Changing a minibinder step by step against a MarR family regulator

The target was a MarR family transcriptional regulator from Microbacteriaceae, and the starting design was a helical minibinder of 66 residues. Every structure and binding outcome described here was computed, and nothing was measured in the laboratory.

Target sequence: MTHERDPGQVLTELINEVFRANGAFLAAGNHLTSAAGLTAAKLQVLGFIRRGPVTVASLARSRGLSRQSVQEAANRLIADGLVEREENPDDGRAPLLRITAEGWRAFRATEPARDAWANQTARSVNVADIETTITVLRTLRDTISDGRPSRGQSERTIARQTPTVRP

Starting design: MDFEKMTGEERFDAAEALLKKMKNGDSSPEVIQAFLEALKEMAKNPLKRTQAALKYEELLEVLAAQ

Predicted complex (target, then binder):
């Protein structure tokens, strides 16, 4: 009779599934970007930059990407006229990357395909389950980063801090 | 919505969600006003005025399509 599972074993299964899901999401992203004439790497970096001006270092840190890969994608986006460098008032040696009007339009051109894919794919699951999964992954990420205690304490802190809703 | 208390990323995401509501047919005065308030708060940061202007252009396109 099986009444419970070892929490460490279940977490290991989740981690393995996260790696497999990441591969599937990347493959879907590459397919969606091919029609727009962008690579997945360019679209991803462009999407981050359109949210506001950022340095390469800050973007790499916040998204778990290498500085070199972000710089290479940014250089290509600048060469394409989709991103431009802007003087950084806080640090003259670290320019801000800013989206151009053409970059904004190029990103938006991928939106119908991305939205259709997301809506169709989401039909396979309940929205409540998606919301629970986001919360679990966010809690695990916070715990691993700083050794913070369980979800109960994090919920009080998160509510006060208004955490990011898009991982 | 209290856009003044949001982080810049949260505010951007809220504006995106409101725009999607309008694209799906919910262009009530309340939704449009909330979107404009988000853009006004975003534009208080001079570095984000371009993003705010581009999002305002998106609003005009969505409304013109209706």
């Amino acid at each position: 009779m099986t009444h419970e599972r070892d929490p460490g074993q279940v977490l290991t299964e989740l981690i393995n599934e996260v790696f497999r899901a990441n591969g599937a999401f990347l493959a879907a992203g590459n397919h969606l970007t091919s029609a727009a004439g962008l690579t997945a790497a360019k679209l991803q970096v462009l999407g981050f930059i359109r949210r506001g001006p950022v340095t390469v270092a800050s973007l790499a840190r916040s998204r778990g990407l290498s500085r070199q890969s972000v710089q290479e994608a940014a250089n290509r986006l600048i060469a394409d006229g989709l991103v431009e460098r802007e003087e950084n008032p806080d640090d003259g040696r670290a320019p801000l990357l800013r989206i151009t009007a053409e970059g904004w339009r190029a990103f938006r051109a991928t939106e119908p395909a991305r939205d259709a894919w997301a809506n169709q794919t989401a039909r396979s699951v309940n929205v409540a389950d998606i919301e629970t999964t986001i919360t679990v992954l966010r809690t695990l990420r916070d715990t691993i980063s700083d050794g913070r205690p369980s979800r109960g304490q994090s919920e009080r802190t998160i509510a006060r801090q208004t955490p990011t809703v898009r991982p | 919505m209290d856009f003044e208390k949001m982080t810049g990323e949260e505010r951007f995401d809220a504006a995106e969600a409101l725009l999607k509501k309008m694209k799906n047919g919910d262009s009530s005065p309340e939704v449009i006003q909330a979107f404009l308030e988000a853009l006004k708060e975003m534009a208080k940061n001079p570095l984000k005025r371009t993003q705010a202007a581009l999002k305002y252009e998106e609003l005009l396109e969505v409304l013109a399509a209706q």

The binder sat with its first and third helices against an arginine-rich face of the target. From helix 1, Glu9, Asp13 and Glu16 formed salt bridges with target Arg63, Arg51 and Arg50, respectively, while Lys20 and Lys23 paired with target Asp115 and Glu111. Binder Phe12 lay against target Arg50, Arg51 and Trp104. From helix 3, Gln51, Leu54, Lys55 and Glu58 gathered around that same tryptophan. Binder Leu47 and Thr50 reached target Leu96 and Arg98 on a strand, and binder Glu58 and Glu61 paired with target Arg108.

Each mutant was compared with its parent, the best design up to that point.

1. K23D reversed the charge of a helix 1 lysine that formed a salt bridge with target Glu111. For the binder carrying K23D, the predicted association with the target was on par with the parent's. Asp23 found no lasting partner, and binder Phe12 lost touch with target Trp104. The lysine's salt bridge seemed to matter little in this design, and the parent was kept.

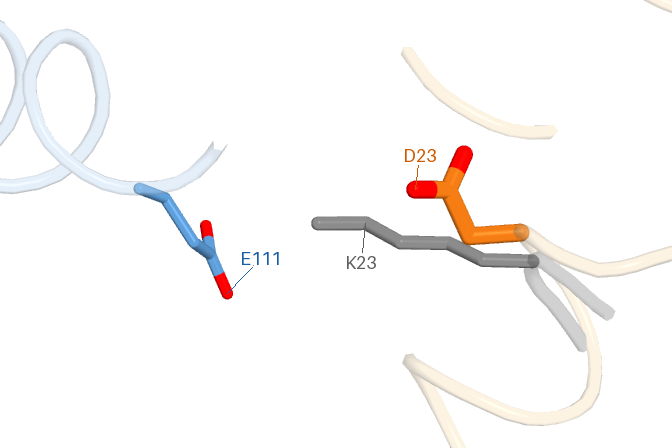
K23D is shown with target Glu111, with the old side chain in gray, the new one in orange and target residues in blue. Throughout, dashed lines are the polar contacts of just the one model drawn; some don't hold up in repeat predictions, and the text doesn't count them.

2. Q51N shortened a helix 3 glutamine that rested against target Gly52 and Trp104. The predicted call was better binding. Asn51 stayed against Trp104 and made hydrogen bonds to the backbone of target Ile49 and Arg50. Elsewhere, binder Lys48 met target Gly52, the backbone of binder Leu47 bonded to target Arg98, and binder Glu9 left target Arg63 to lie against Arg51. The shorter side chain probably placed its amide where the target's backbone could use it. This mutant became the parent.

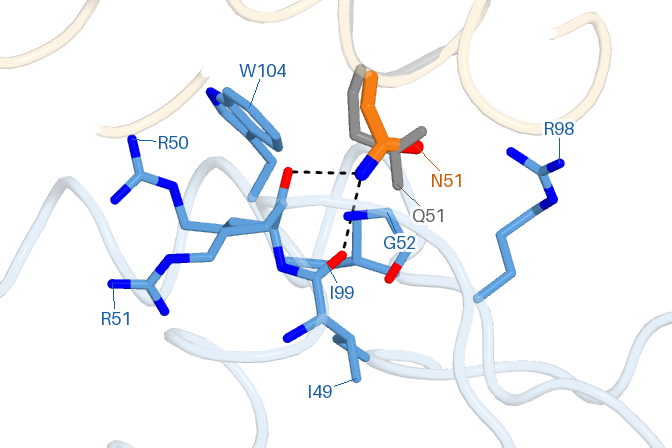
Q51N is shown with target Ile49, Arg50, Gly52 and Trp104.

3. F12Y + E16L altered two helix 1 residues: Phe12, which lay against target Arg50, Arg51 and Trp104, and Glu16, which paired with target Arg50. The predicted effect on binding, judged against the parent, was a large reduction. The mutant could not be placed reliably on the target, so its contacts were unknown. The added hydroxyl may have crowded the ring's site, or leucine may have left the arginine short of a charged partner. The two causes could not be separated, and neither change was kept.

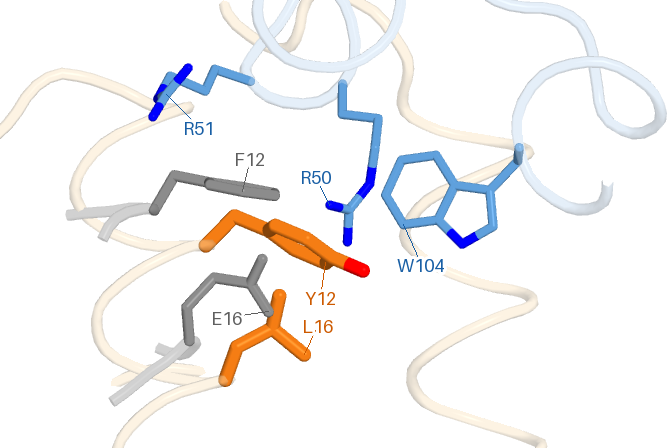
F12Y + E16L is shown laid onto the parent's pose, with target Arg50, Arg51 and Trp104.

4. E9D + Q33G shortened Glu9 in helix 1, which by now leaned on target Arg51 and formed a salt bridge with it, and removed the side chain of Gln33 in helix 2, which had no regular contact with the target. The model indicated improved binding. Asp9 kept the salt bridge and added a backbone hydrogen bond with Arg51, although binder Phe12 slipped off target Trp104. Gly33 remained out of contact. A closer fit to the arginine is a plausible reason, but neither change was tested alone. Both were carried forward.

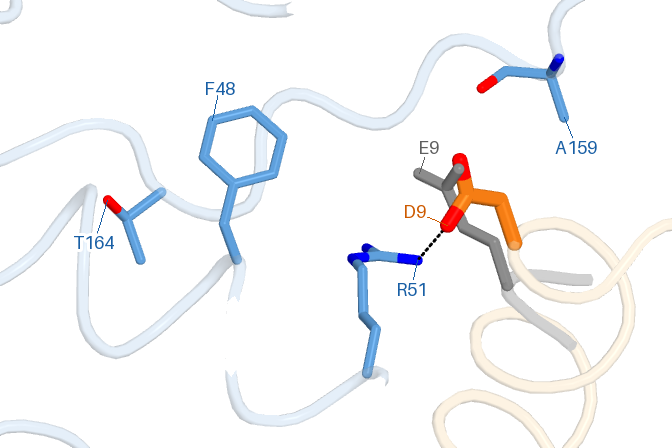
E9D is shown with target Phe48, Arg51, Ala159 and Thr164.

5. E58D shortened a helix 3 glutamate that formed salt bridges with target Arg50 and Arg108, hydrogen-bonded to target Trp104, and lay against both Trp104 and Arg108. This change was expected to weaken the complex greatly. No dependable binding pose emerged. Aspartate has the same charge but one less methylene, so this parent may have needed the longer side chain to span the arginines. The parent stood.

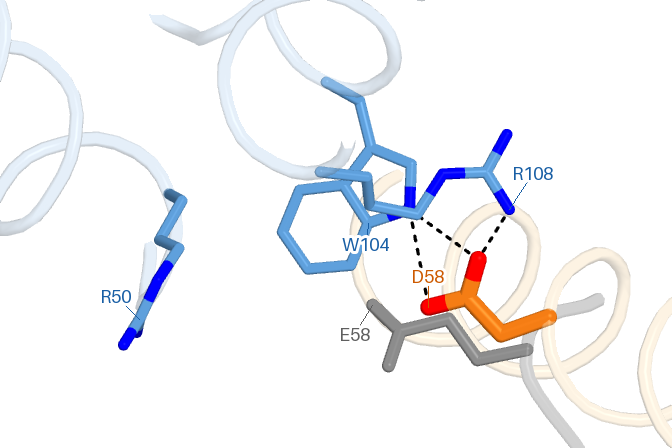
E58D is shown with target Arg50, Trp104 and Arg108.

6. L54F + K55M replaced neighbors in helix 3. Leu54 touched target Ala101 and Trp104, while Lys55 lay on Trp104 with its positive charge close to target Arg50. For the binder carrying this pair, association was predicted to be favored over the parent's. Phe54 kept the leucine's contacts and reached target Thr100, and Met55 stayed on the tryptophan without a charge.

Around them, binder Phe12 returned to Trp104, binder Glu16 gained a salt bridge with target Arg108, and binder Lys48 bonded to the backbone of target Arg51. Binder Leu47, Asn51 and Glu58 let go of target Leu96, Ile49 and Arg50, respectively. Broader nonpolar contact and relief of charge repulsion could each have helped, and the pair went forward together.

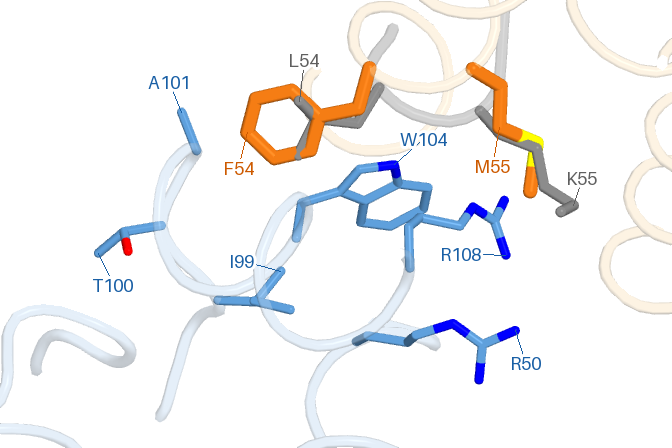
L54F + K55M is shown with target Arg50, Thr100, Ala101 and Trp104.

7. K23D was tried on the new parent, where Lys23 sat near the like charge of target Arg108. This time the predicted call was worse binding. Asp23 again had no stable partner, and binder Asn51 lost contact with target Trp104. Removing a repulsion might have been expected to help, so the local contacts did not explain the result. Lys23 was retained.

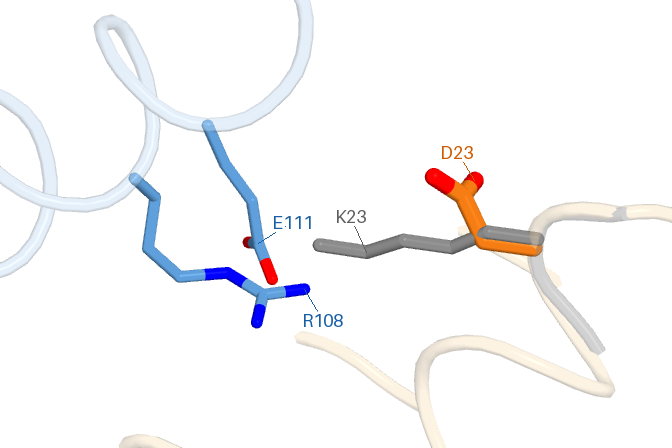
K23D is shown with target Arg108 and Glu111.

8. E58D was also revisited. In this parent, Glu58 lay against target Trp104 and Arg108, with a hydrogen bond to the tryptophan and a salt bridge to the arginine. Judged against the parent, the predicted effect was an improvement. Asp58 kept these bonds and stayed against Trp104. Binder Phe54 extended to target Ile99, while binder Lys48 lost its contacts with target Arg51 and Gly52, and binder Asn51 left Trp104.

Unlike in mutant 5, the glutamate being replaced no longer bridged to target Arg50, so its extra length may have become unnecessary. The same change could thus have opposite predicted effects in different surroundings. This mutant became the parent.

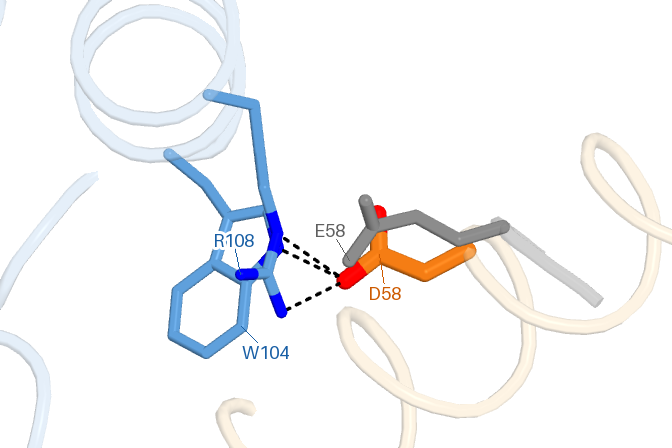
E58D is shown with target Trp104 and Arg108.

9. N51P put proline into helix 3 in place of the asparagine that hydrogen-bonded to the backbone of target Arg50. The model pointed to impaired binding. Pro51 rested against target Gly52 and Trp104, much as the original glutamine had, and binder Lys48 gained contacts with target Arg51. Proline cannot donate a hydrogen bond and can strain a helix, which probably outweighed the added contact. Asn51 stayed.

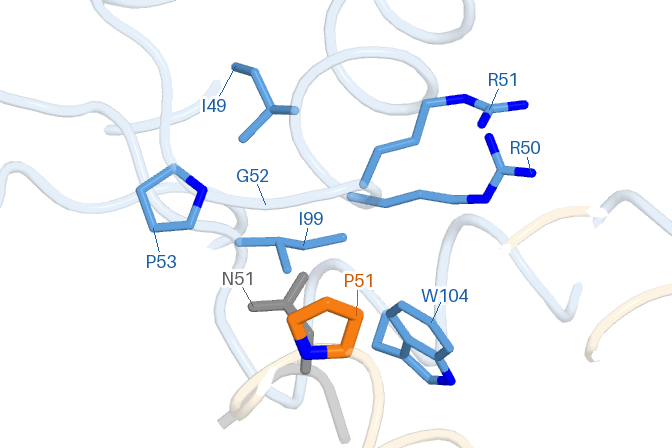
N51P is shown with target Arg50, Gly52 and Trp104.

10. D9N removed the charge from the helix 1 aspartate that formed a salt bridge with target Arg51. The change was expected to weaken the complex. Asn9 still lay against the arginine but could not form an ion pair. Because the two side chains are nearly the same size, the result suggested that the charge itself mattered. The change was dropped.

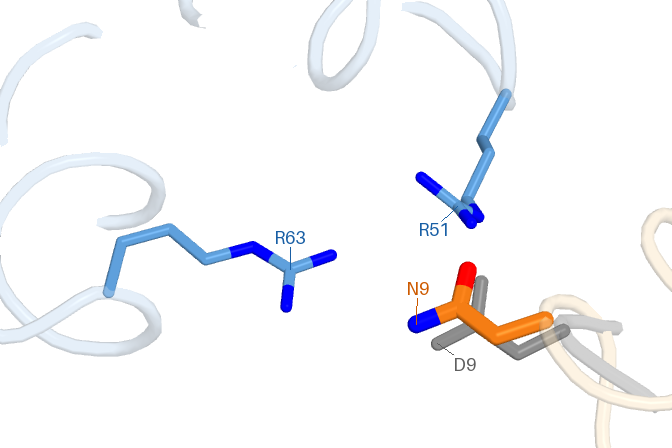
D9N is shown with target Arg51 and Arg63.

11. L19V + E57Y replaced Leu19 in helix 1, which only grazed target Arg108, and Glu57 in helix 3, which made no consistent contact. For this mutant, predicted association was disfavored relative to the parent. Neither new residue engaged the target. Binder Asp9 lost its salt bridge with target Arg51, although binder Glu16 settled against target Arg108 and binder Lys48 met target Arg51 and Gly52. The cause may have been indirect, since valine suits helices less well than leucine, but the contacts did not settle it. The parent was kept.

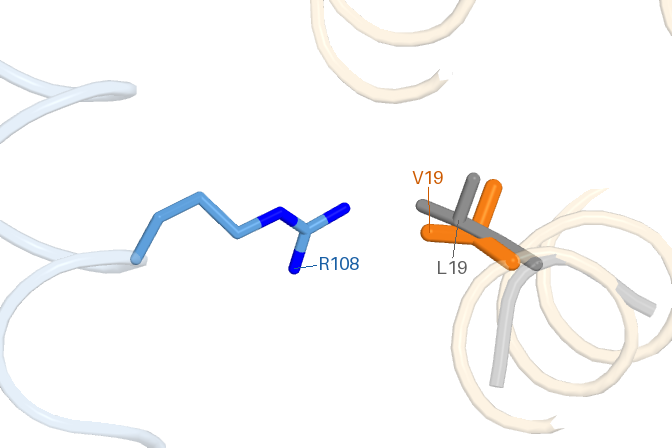
L19V is shown with target Arg108.

12. N45S + L47Y changed Asn45, a loop residue with no persistent target contact, and Leu47 near the start of helix 3, which now nestled against target Pro53 and Leu96. The predicted call was worse binding. Ser45 stayed out of contact, and Tyr47 touched Pro53 but not Leu96. Binder Lys48 bonded to the backbone of target Arg51, while binder Asp58 no longer lay against target Trp104. The tyrosine may have fitted poorly, though this pair could not show that by itself. Neither change was adopted.

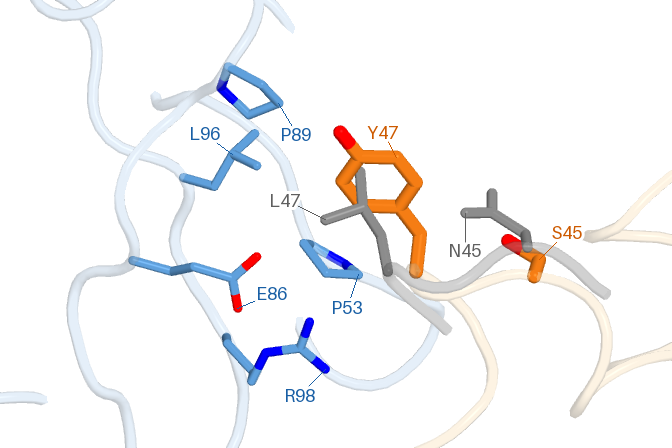
N45S + L47Y is shown with target Pro53, Leu96 and Arg98.

13. L47Y alone tested the same leucine and its contacts with target Pro53 and Leu96. The predicted effect, against the parent, was a reduction in binding. Tyr47 lay against target Pro53 and Pro89 and again missed Leu96. The tyrosine was therefore enough to worsen the prediction, probably because a long, flat ring could not sit where the compact, branched leucine had. Leu47 was retained.

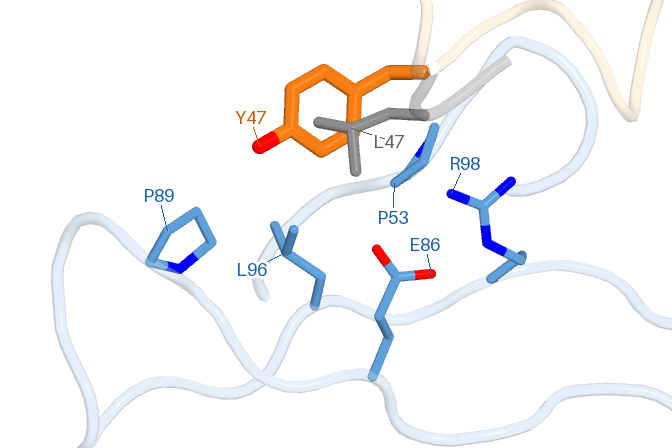
L47Y is shown with target Pro53, Pro89 and Leu96.

14. P46S + L47Y combined that tyrosine with a change at Pro46, a helix 3 residue that made no regular contact with the target. The model indicated severely impaired binding. Ser46 only brushed target Arg98, and Tyr47 kept target Pro53 without Leu96. Binder Lys48 and Asn51 picked up target Arg51 and Trp104, respectively. The predicted loss exceeded that of L47Y alone, perhaps because proline had helped fix the start of the helix, although P46S was not tested separately. The parent stood.

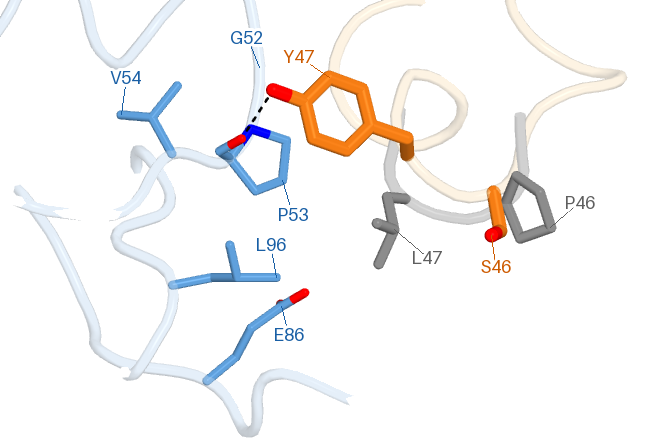
P46S + L47Y is shown with target Gly52, Pro53 and Leu96.

15. K23D + L47Y replaced Lys23, which in this parent paired with target Glu111 and sat near target Arg108, along with the leucine that touched target Pro53 and Leu96. The pair was expected to weaken the complex greatly. Asp23 formed a salt bridge with Arg108, and Tyr47 again lost Leu96. Binder Lys48, Thr50 and Asn51 gained contacts, but binder Asp9 and Glu16 lost their salt bridges with target Arg51 and Arg108, respectively, and binder Asp58 no longer lay against target Trp104. The new ion pair may have come at the expense of established ones, compounding the tyrosine's poor fit. Both changes were dropped.

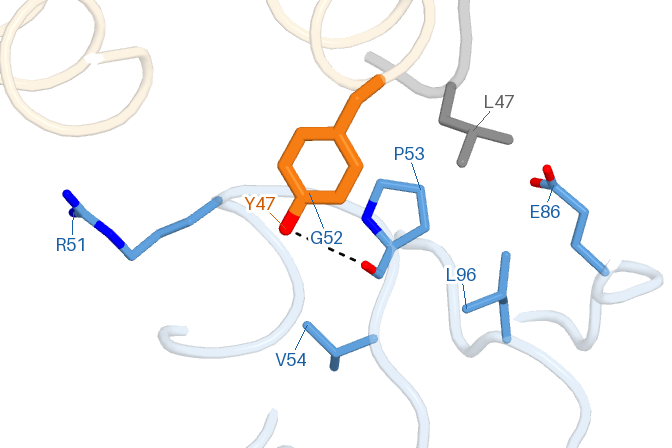
L47Y is shown with target Gly52, Pro53 and Leu96.

16. L47Y + N51P replaced both the leucine against target Pro53 and Leu96 and the asparagine bonded to the backbone of target Arg50. For the binder carrying them, predicted association was less favorable than for the parent. Tyr47 touched only Pro53, and Pro51 made glancing contact with target Arg50, Arg51, Gly52 and Trp104. Binder Glu16 and Lys48 gained contacts, while binder Asp9 lost its salt bridge with target Arg51. Each change had been unfavorable alone, and neither appeared to compensate for the other. The parent was kept.

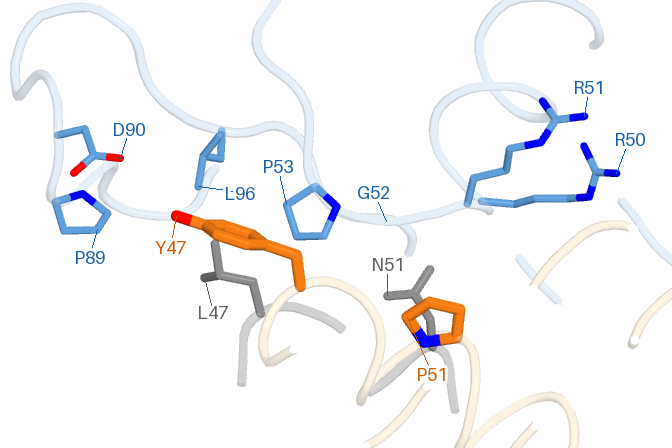
L47Y + N51P is shown with target Arg50, Arg51, Gly52, Pro53 and Leu96.

The best design overall was mutant 8, which carried E9D + Q33G + Q51N + L54F + K55M + E58D. It was predicted to bind far better than the starting design, and its interface was modelled with confidence.

Final design: MDFEKMTGDERFDAAEALLKKMKNGDSSPEVIGAFLEALKEMAKNPLKRTNAAFMYEDLLEVLAAQ

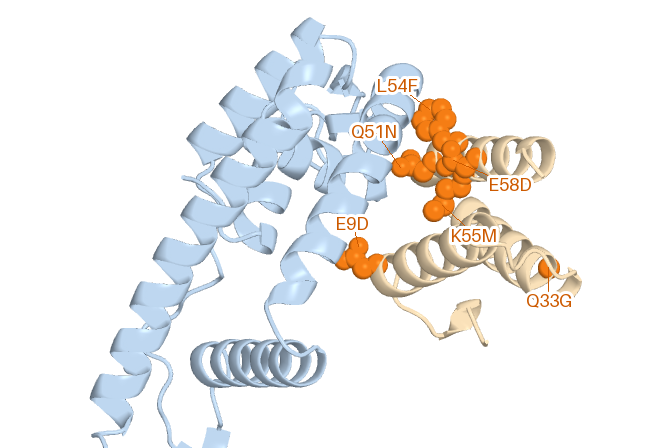
The final complex is shown with the target in pale blue, the binder in pale orange and the side chains that differ from the start as orange spheres.

Against this target, the predictions favored a nonpolar center around its Trp104, bordered by acids facing its arginines. In the final binder, Phe12, Phe54 and Met55 covered the tryptophan, with Phe54 also reaching target Ile99, Thr100 and Ala101. Binder Asp9 and Asp13 paired with target Arg51, binder Glu16 with target Arg50 and Arg108, and binder Lys20 and Lys23 with target Asp115 and Glu111. Binder position 58 carried an acid toward Trp104 and Arg108, with aspartate preferred only once Phe54 and Met55 were present. Position 51 favored a short amide able to bond to the target's backbone, and position 47 favored leucine against target Pro53 and Leu96.

The predictions argued against tyrosine at binder position 47, proline at 51 and loss of the charge at 9, and reversing the charge at 23 never helped. F12Y + E16L and P46S + L47Y were especially unfavorable as pairs, so the predictions also favored leaving Phe12, Glu16 and Pro46 in place.